# Fitting a nanobody to a cyclophilin-like domain

A surface that mixes aromatic rings with acidic side chains poses a chemical problem. A binder has to cover the rings with nonpolar atoms while finding partners for any charges and backbone groups that it shields from water. The site considered here, on a cyclophilin-like domain-containing protein from Bacillota, is such a surface.

Target sequence, possibly one domain of the protein: MKIRVTNNDLTIDYELNDSSAAKDLFSQLPITTEIKNYSDDEKIFYPKELDTSSTPSANAQAGDLGYFAPWGDVVLYYKDFGSYPGLYVLGKVINGKDNIEKLSGQVTISKLD

Starting nanobody: QVKLQQSGGGLVQPGGSLRLSCAASESVFSLSVAGWYRQAPGNQRELVATINVAGYTDYADSVKGRFTISRDNAKNTVYLQMNNLEPGDTAVYYCNLEYYDRRAPPEDYWGQGTQVTVSS

All structures and binding outcomes here are computed predictions, not measurements. Residues are numbered sequentially along each chain, without an antibody numbering scheme.

In the starting design, the binder's three loops converge on target Pro70 and Trp71, using Leu31 and Val33 from CDR1, Asn52 and Val53 from CDR2, and Tyr100 from CDR3. Binder Arg102 lies among aromatic rings and pairs with target Glu42 and Asp73. Each variant is built on and compared with the current lead, initially this design.

## Tyr56Glu and Tyr100Trp

Together, Tyr56Glu and Tyr100Trp are predicted to be very harmful. In the current lead, CDR2's Tyr56 rests against target Lys48 and Glu49, while Tyr100 touches target Phe68, Pro70, Trp71 and Tyr84. The variant cannot be placed reliably on the target. Charge repulsion at 56 and crowding at 100 are both plausible, but neither is isolated.

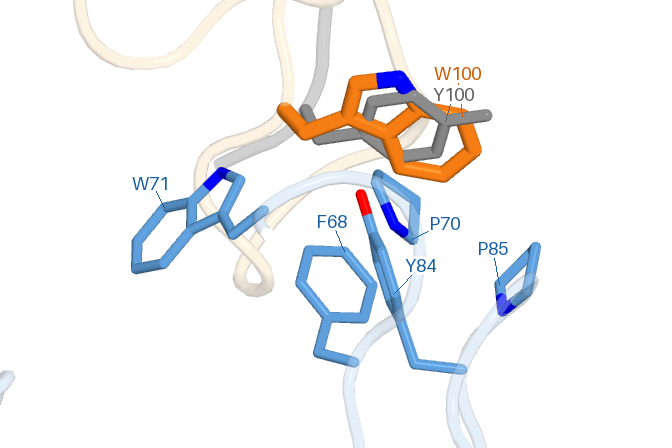
Tyr100Trp is shown near Phe68, Pro70, Trp71 and Tyr84 of the target, with the old side chain gray, the new one orange and target residues blue. Here and below, any dashes link polar atoms that lie close in one sampled model; a bond that most other predictions lack is treated as absent in the text.

## Tyr56Arg and Asp101Met

With Tyr56Arg and Asp101Met, predicted affinity decreases. Arg56 forms a salt bridge with target Glu49 but gives up tyrosine's contact with target Lys48 and its hydrogen bonds to the Pro47 and Glu49 backbone. In CDR3, residue 101's backbone hydrogen bond moves from target Tyr38 to Tyr84. A new charge pair does not guarantee a net gain.

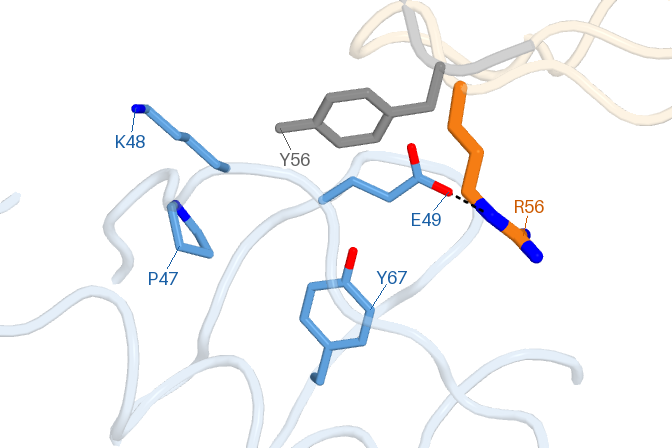
Tyr56Arg is shown beside target Pro47, Lys48 and Glu49.

## Leu31Phe and Asp101Ser

Leu31Phe with Asp101Ser is predicted to be harmless but no advance, so the current lead stays. Phe31 still leans on target Trp71 but loses its backbone hydrogen bond there, while binder Tyr100 trades packing against that tryptophan for such a bond. Ser101 keeps the backbone bond to target Tyr38 and adds one to Tyr84. These exchanges may cancel out.

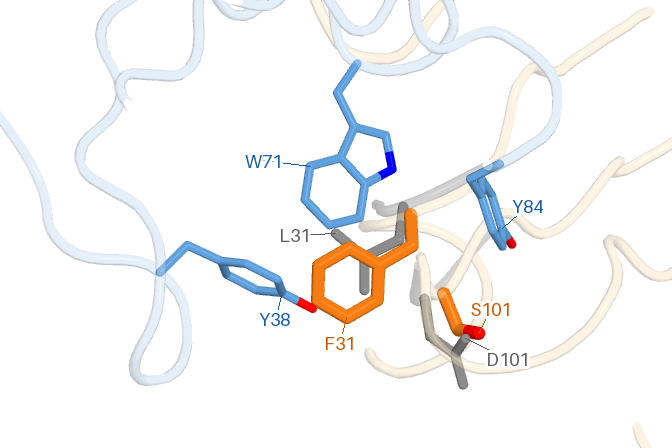
Asp101Ser and Leu31Phe appear with target Tyr38, Trp71 and Tyr84.

## Leu31Phe and Tyr56Leu

Combining Leu31Phe with Tyr56Leu lowers predicted affinity. Phe31 preserves leucine's interactions with target Trp71, but Leu56 retains only packing against target Glu49. Binder Arg103 also loses its salt bridge to target Asp41. Since Phe31 is tolerated in the previous variant, suspicion falls on the loss of the ring at 56.

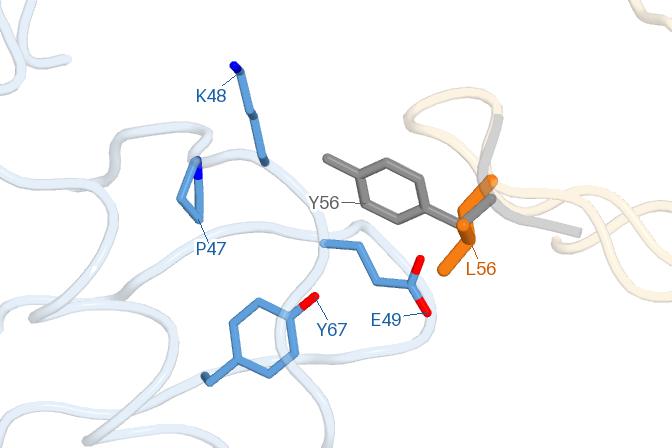
Tyr56Leu is drawn with target Pro47, Lys48 and Glu49.

## Ala54Ser and Arg103Lys

Ala54Ser and Arg103Lys increase predicted affinity, and this variant becomes the current lead. In CDR2, Ala54 only grazes target Trp71 and Gly72, whereas serine hydrogen-bonds to the Trp71 backbone. In CDR3, Lys103 surrenders arginine's hydrogen bond to target Ser39 and salt bridge to Asp41, leaving little contact. The serine bond is an appealing explanation, although the edits are not separated.

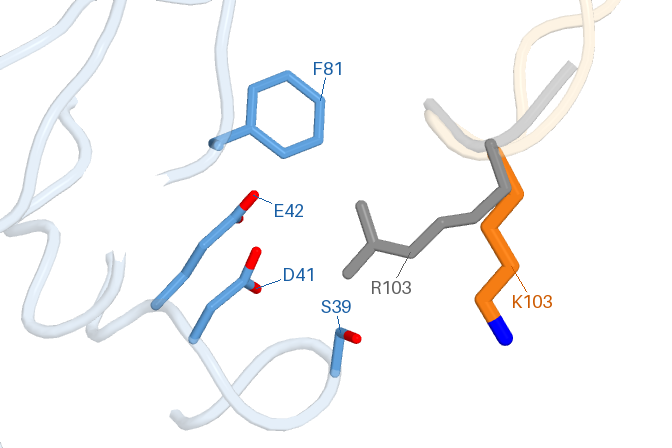
Arg103Lys is shown near target Ser39 and Asp41.

## Val33Leu and Tyr100Lys

Val33Leu with Tyr100Lys sharply decreases predicted affinity. Unlike valine, Leu33 makes no lasting contact with target Pro70. Lys100 still reaches target Pro70 and Tyr84 but leaves Phe68. Elsewhere in CDR3, Asp101 rearranges its contacts, Arg102 loses packing with target Tyr84, and Pro106 parts from target Pro85. A flexible charged chain may support this loop less well than a ring.

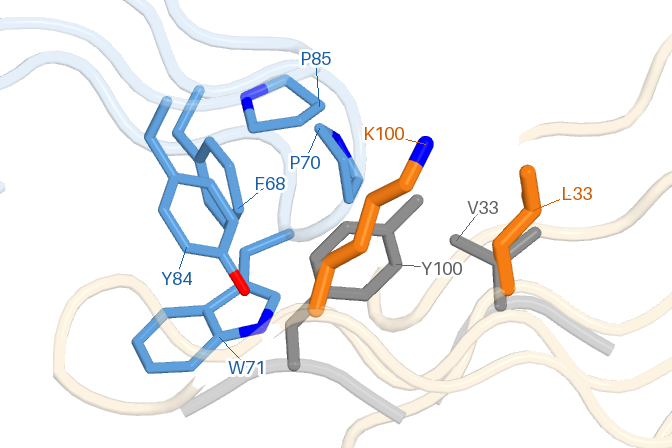
Tyr100Lys and Val33Leu appear with target Phe68, Pro70, Trp71 and Tyr84.

## Val33Ile and Ala34Leu

The CDR1 edits Val33Ile and Ala34Leu are predicted to do considerable harm together. The contacts do not explain this: Ile33 touches target Pro70 as valine does, and binder residue 34 has no stable target contact in either form. The larger side chains might disturb the nanobody's own packing.

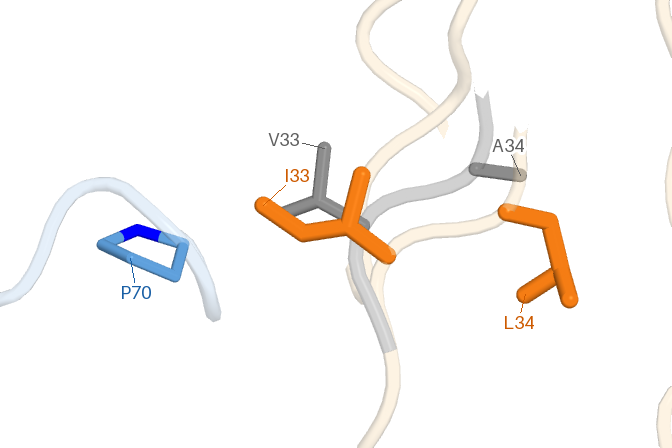
Val33Ile and Ala34Leu are drawn with target Pro70.

## Asn52Phe and Tyr100Glu

With Asn52Phe and Tyr100Glu, predicted affinity falls steeply, and no dependable binding arrangement emerges. In the current lead, Asn52 hydrogen-bonds to the backbone of target Ala69 and touches Pro70. A phenyl ring cannot make that bond, and Glu100 would bring charge into a largely nonpolar patch. Either could be responsible.

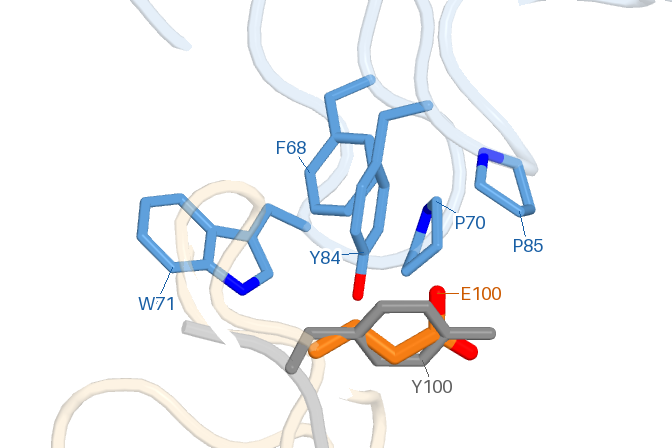
Tyr100Glu is shown among target Phe68, Pro70, Trp71 and Tyr84.

## Val33Ser and Tyr100Trp

Val33Ser plus Tyr100Trp is predicted to be very harmful, again leaving the binder's placement uncertain. Both original residues rest on target Pro70. Serine offers less nonpolar surface than valine, and tryptophan may not fit tyrosine's space. Every replacement of Tyr100 accompanies a large predicted loss, though always alongside another edit.

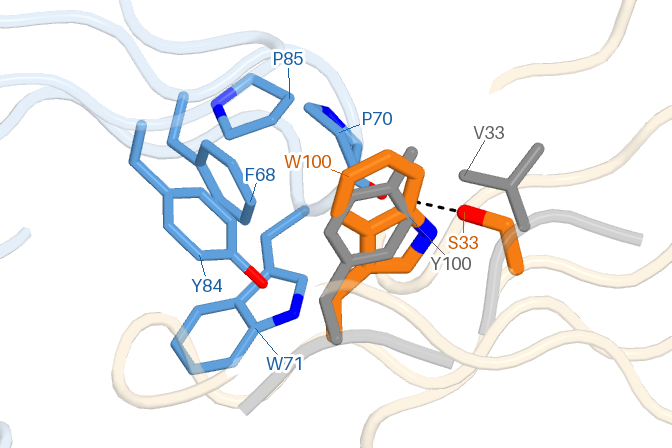
Tyr100Trp and Val33Ser appear beside target Phe68, Pro70, Trp71 and Tyr84.

## Ser54Ala and Tyr56His

Ser54Ala and Tyr56His leave predicted affinity about unchanged and are not kept. Ala54 forfeits the hydrogen bond to target Trp71, and His56 keeps only packing against target Glu49. These lost contacts do not explain the even result. Histidine's flat ring may suit the position, or the serine bond may matter less than it first appears.

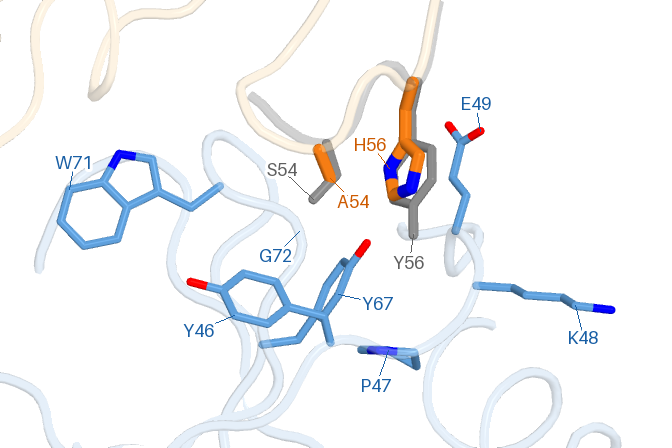
Tyr56His and Ser54Ala are shown with target Lys48, Glu49, Trp71 and Gly72.

## Val53Met

On its own, Val53Met decreases predicted affinity. Methionine preserves valine's backbone bond with target Pro70 and its packing against Trp71. However, that tryptophan loses its hydrogen bond with binder Leu31 and its packing with binder Tyr100. The longer side chain may unsettle its neighbors while keeping its own contacts.

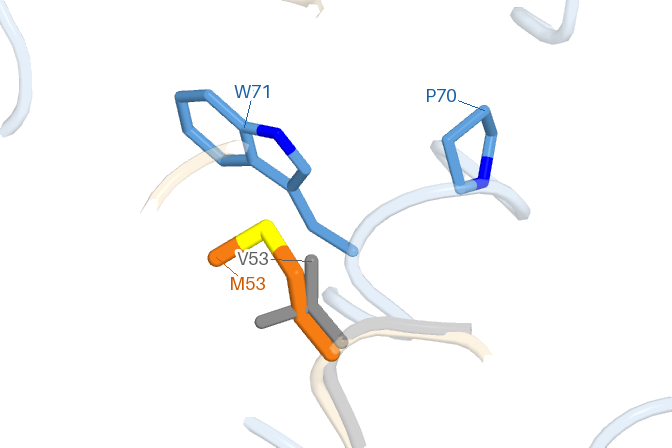
Val53Met is drawn beside target Pro70 and Trp71.

## Ser54Glu

Ser54Glu is predicted to be harmful. Glutamate lies against target Tyr46 and abandons serine's hydrogen bond to the target Trp71 backbone. Alanine also lacks that bond yet is tolerated alongside His56, so glutamate's size or charge probably adds a cost.

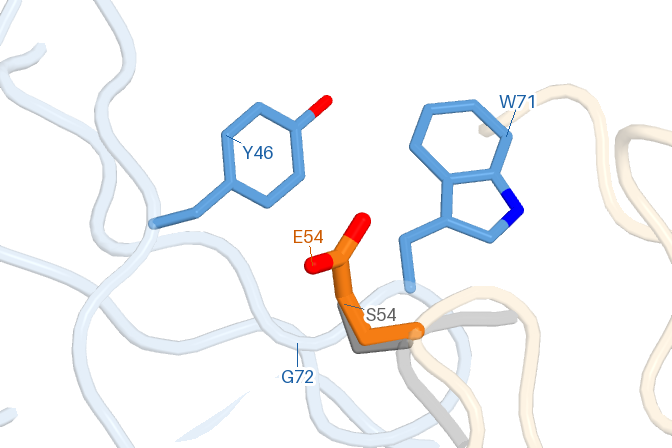
Ser54Glu appears with target Tyr46, Trp71 and Gly72.

## Tyr56Phe

Tyr56Phe is predicted to be helpful and joins the current lead. The ring still covers target Lys48 and Glu49, while the hydrogen bonds to the target backbone at Pro47 and Glu49 disappear. A hydroxyl must shed water to form such bonds, and here they may not repay that cost. The ring seems to be the useful part.

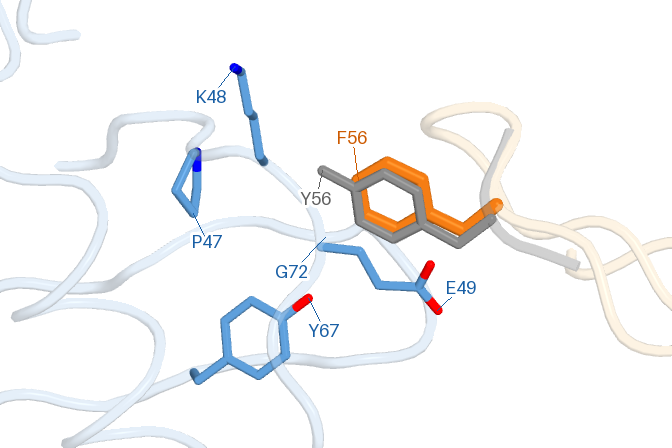
Tyr56Phe is shown beside target Pro47, Lys48 and Glu49.

## Leu31Val and Asn52Lys

Leu31Val and Asn52Lys bring a large decrease in predicted affinity, and the modelled complex is too uncertain to read. The shorter Val31 may reach target Trp71 less well than leucine. Lys52 would put a long, charged chain where a compact amide meets the backbone of target Ala69.

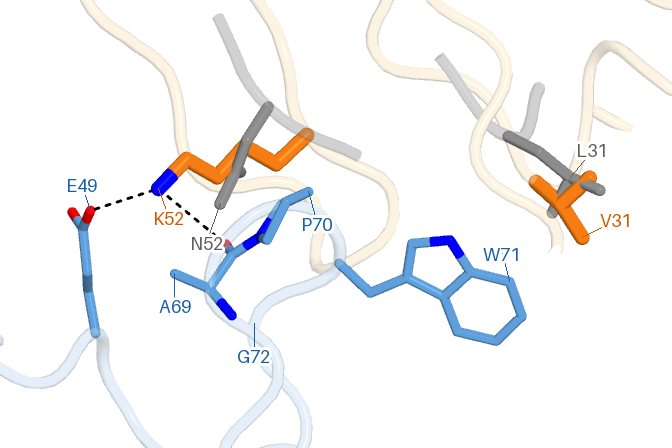
Asn52Lys and Leu31Val are drawn with target Ala69, Pro70 and Trp71.

## Asn52Ile

With Asn52Ile alone, predicted affinity decreases. Isoleucine maintains contact with target Pro70 but cannot hydrogen-bond to Ala69 through its side chain. Binder Ser54 gains contacts with target Tyr46 and Trp71, while binder Tyr100 loses its Trp71 packing. The result suggests that asparagine's polar group contributes something packing cannot replace.

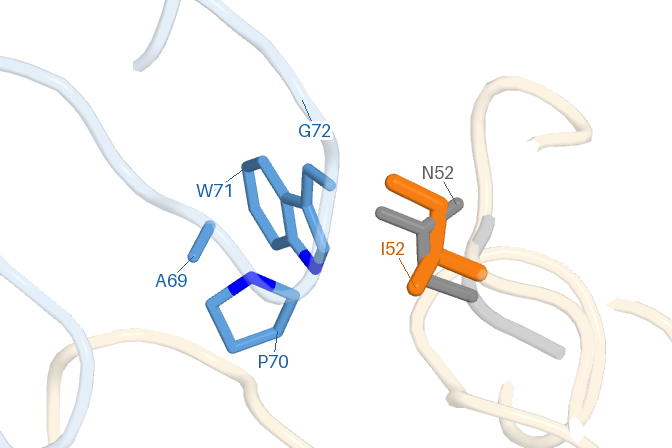
Asn52Ile appears beside target Ala69, Pro70 and Trp71.

## Arg102Lys and Ala104Gly

Arg102Lys and Ala104Gly raise predicted affinity, and both enter the current lead. Lys102 keeps the salt bridges to target Glu42 and Asp73, the packing with Tyr38, Phe68 and Trp71, and the backbone bond to Tyr84. It exchanges packing against target Tyr84 for packing against Glu42.

Gly104 retains alanine's backbone bond to target Tyr84. Binder Ser54 and Tyr100 gain backbone bonds to target Trp71, although Tyr100 stops packing against it. Slimmer residues may let CDR3 settle more comfortably, but neither edit can be credited alone.

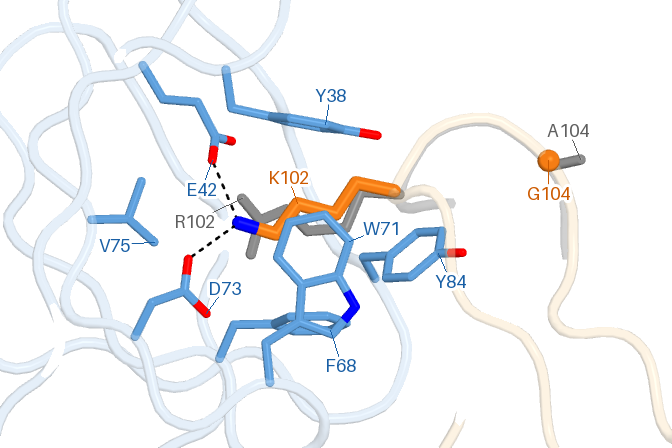
Arg102Lys and Ala104Gly are shown with target Tyr38, Glu42, Phe68, Trp71, Asp73 and Tyr84.

## Asn52Ile in the presence of Lys102 and Gly104

Repeated on the updated lead, Asn52Ile is again predicted to be harmful. Contact with target Pro70 survives and the bond to Ala69 does not. Binder Lys102 gains packing with target Phe81 and Tyr84 but loses its salt bridge to Asp73. The same outcome in both backgrounds strengthens the case for asparagine.

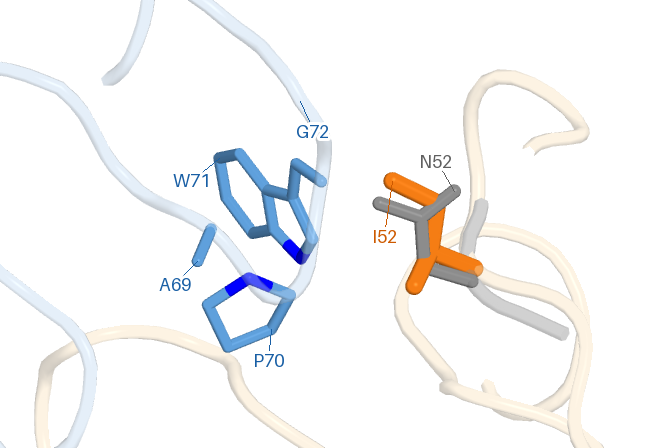
Asn52Ile is drawn with target Ala69, Pro70 and Trp71.

## What this target wants from a binder

The best design carries Ala54Ser, Tyr56Phe, Arg102Lys, Arg103Lys and Ala104Gly. Its predicted affinity is far above that of the start, and its interface is modelled with confidence.

Final nanobody: QVKLQQSGGGLVQPGGSLRLSCAASESVFSLSVAGWYRQAPGNQRELVATINVSGFTDYADSVKGRFTISRDNAKNTVYLQMNNLEPGDTAVYYCNLEYYDKKGPPEDYWGQGTQVTVSS

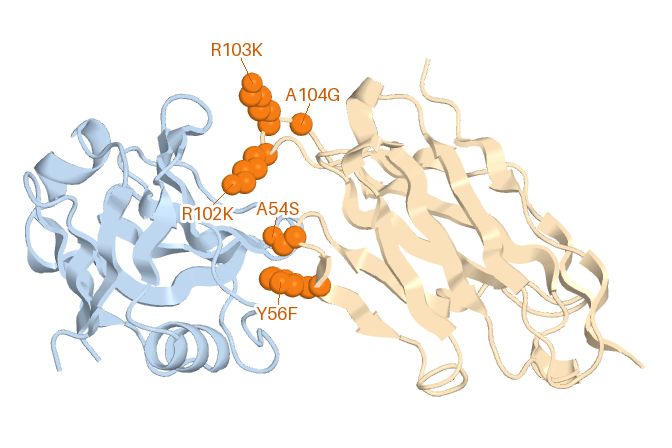
The whole final complex shows the target in pale blue, the binder in pale orange and side chains that differ from the start as orange spheres.

The predictions favor a close fit around target Pro70 and Trp71. On the binder, that means a hydrophobic residue at 31, compact valines at 33 and 53, a hydrogen-bonding asparagine at 52, a small residue such as serine at 54, and tyrosine at 100. At binder position 56 they favor a flat ring over target Lys48 and Glu49, with phenylalanine the best of those tried.

In CDR3, they favor keeping a positive charge at 102 that reaches past the target's rings to Glu42 and Asp73, preferably lysine paired with Gly104. Binder positions 101 and 104 work through backbone bonds, and the salt bridge from 103 appears dispensable.

The predictions argue against isoleucine at 52, methionine at 53 and glutamate at 54. With less certainty, because the evidence comes from paired edits, they also discourage replacing Tyr100, enlarging residues 33 and 34, or removing the ring at 56.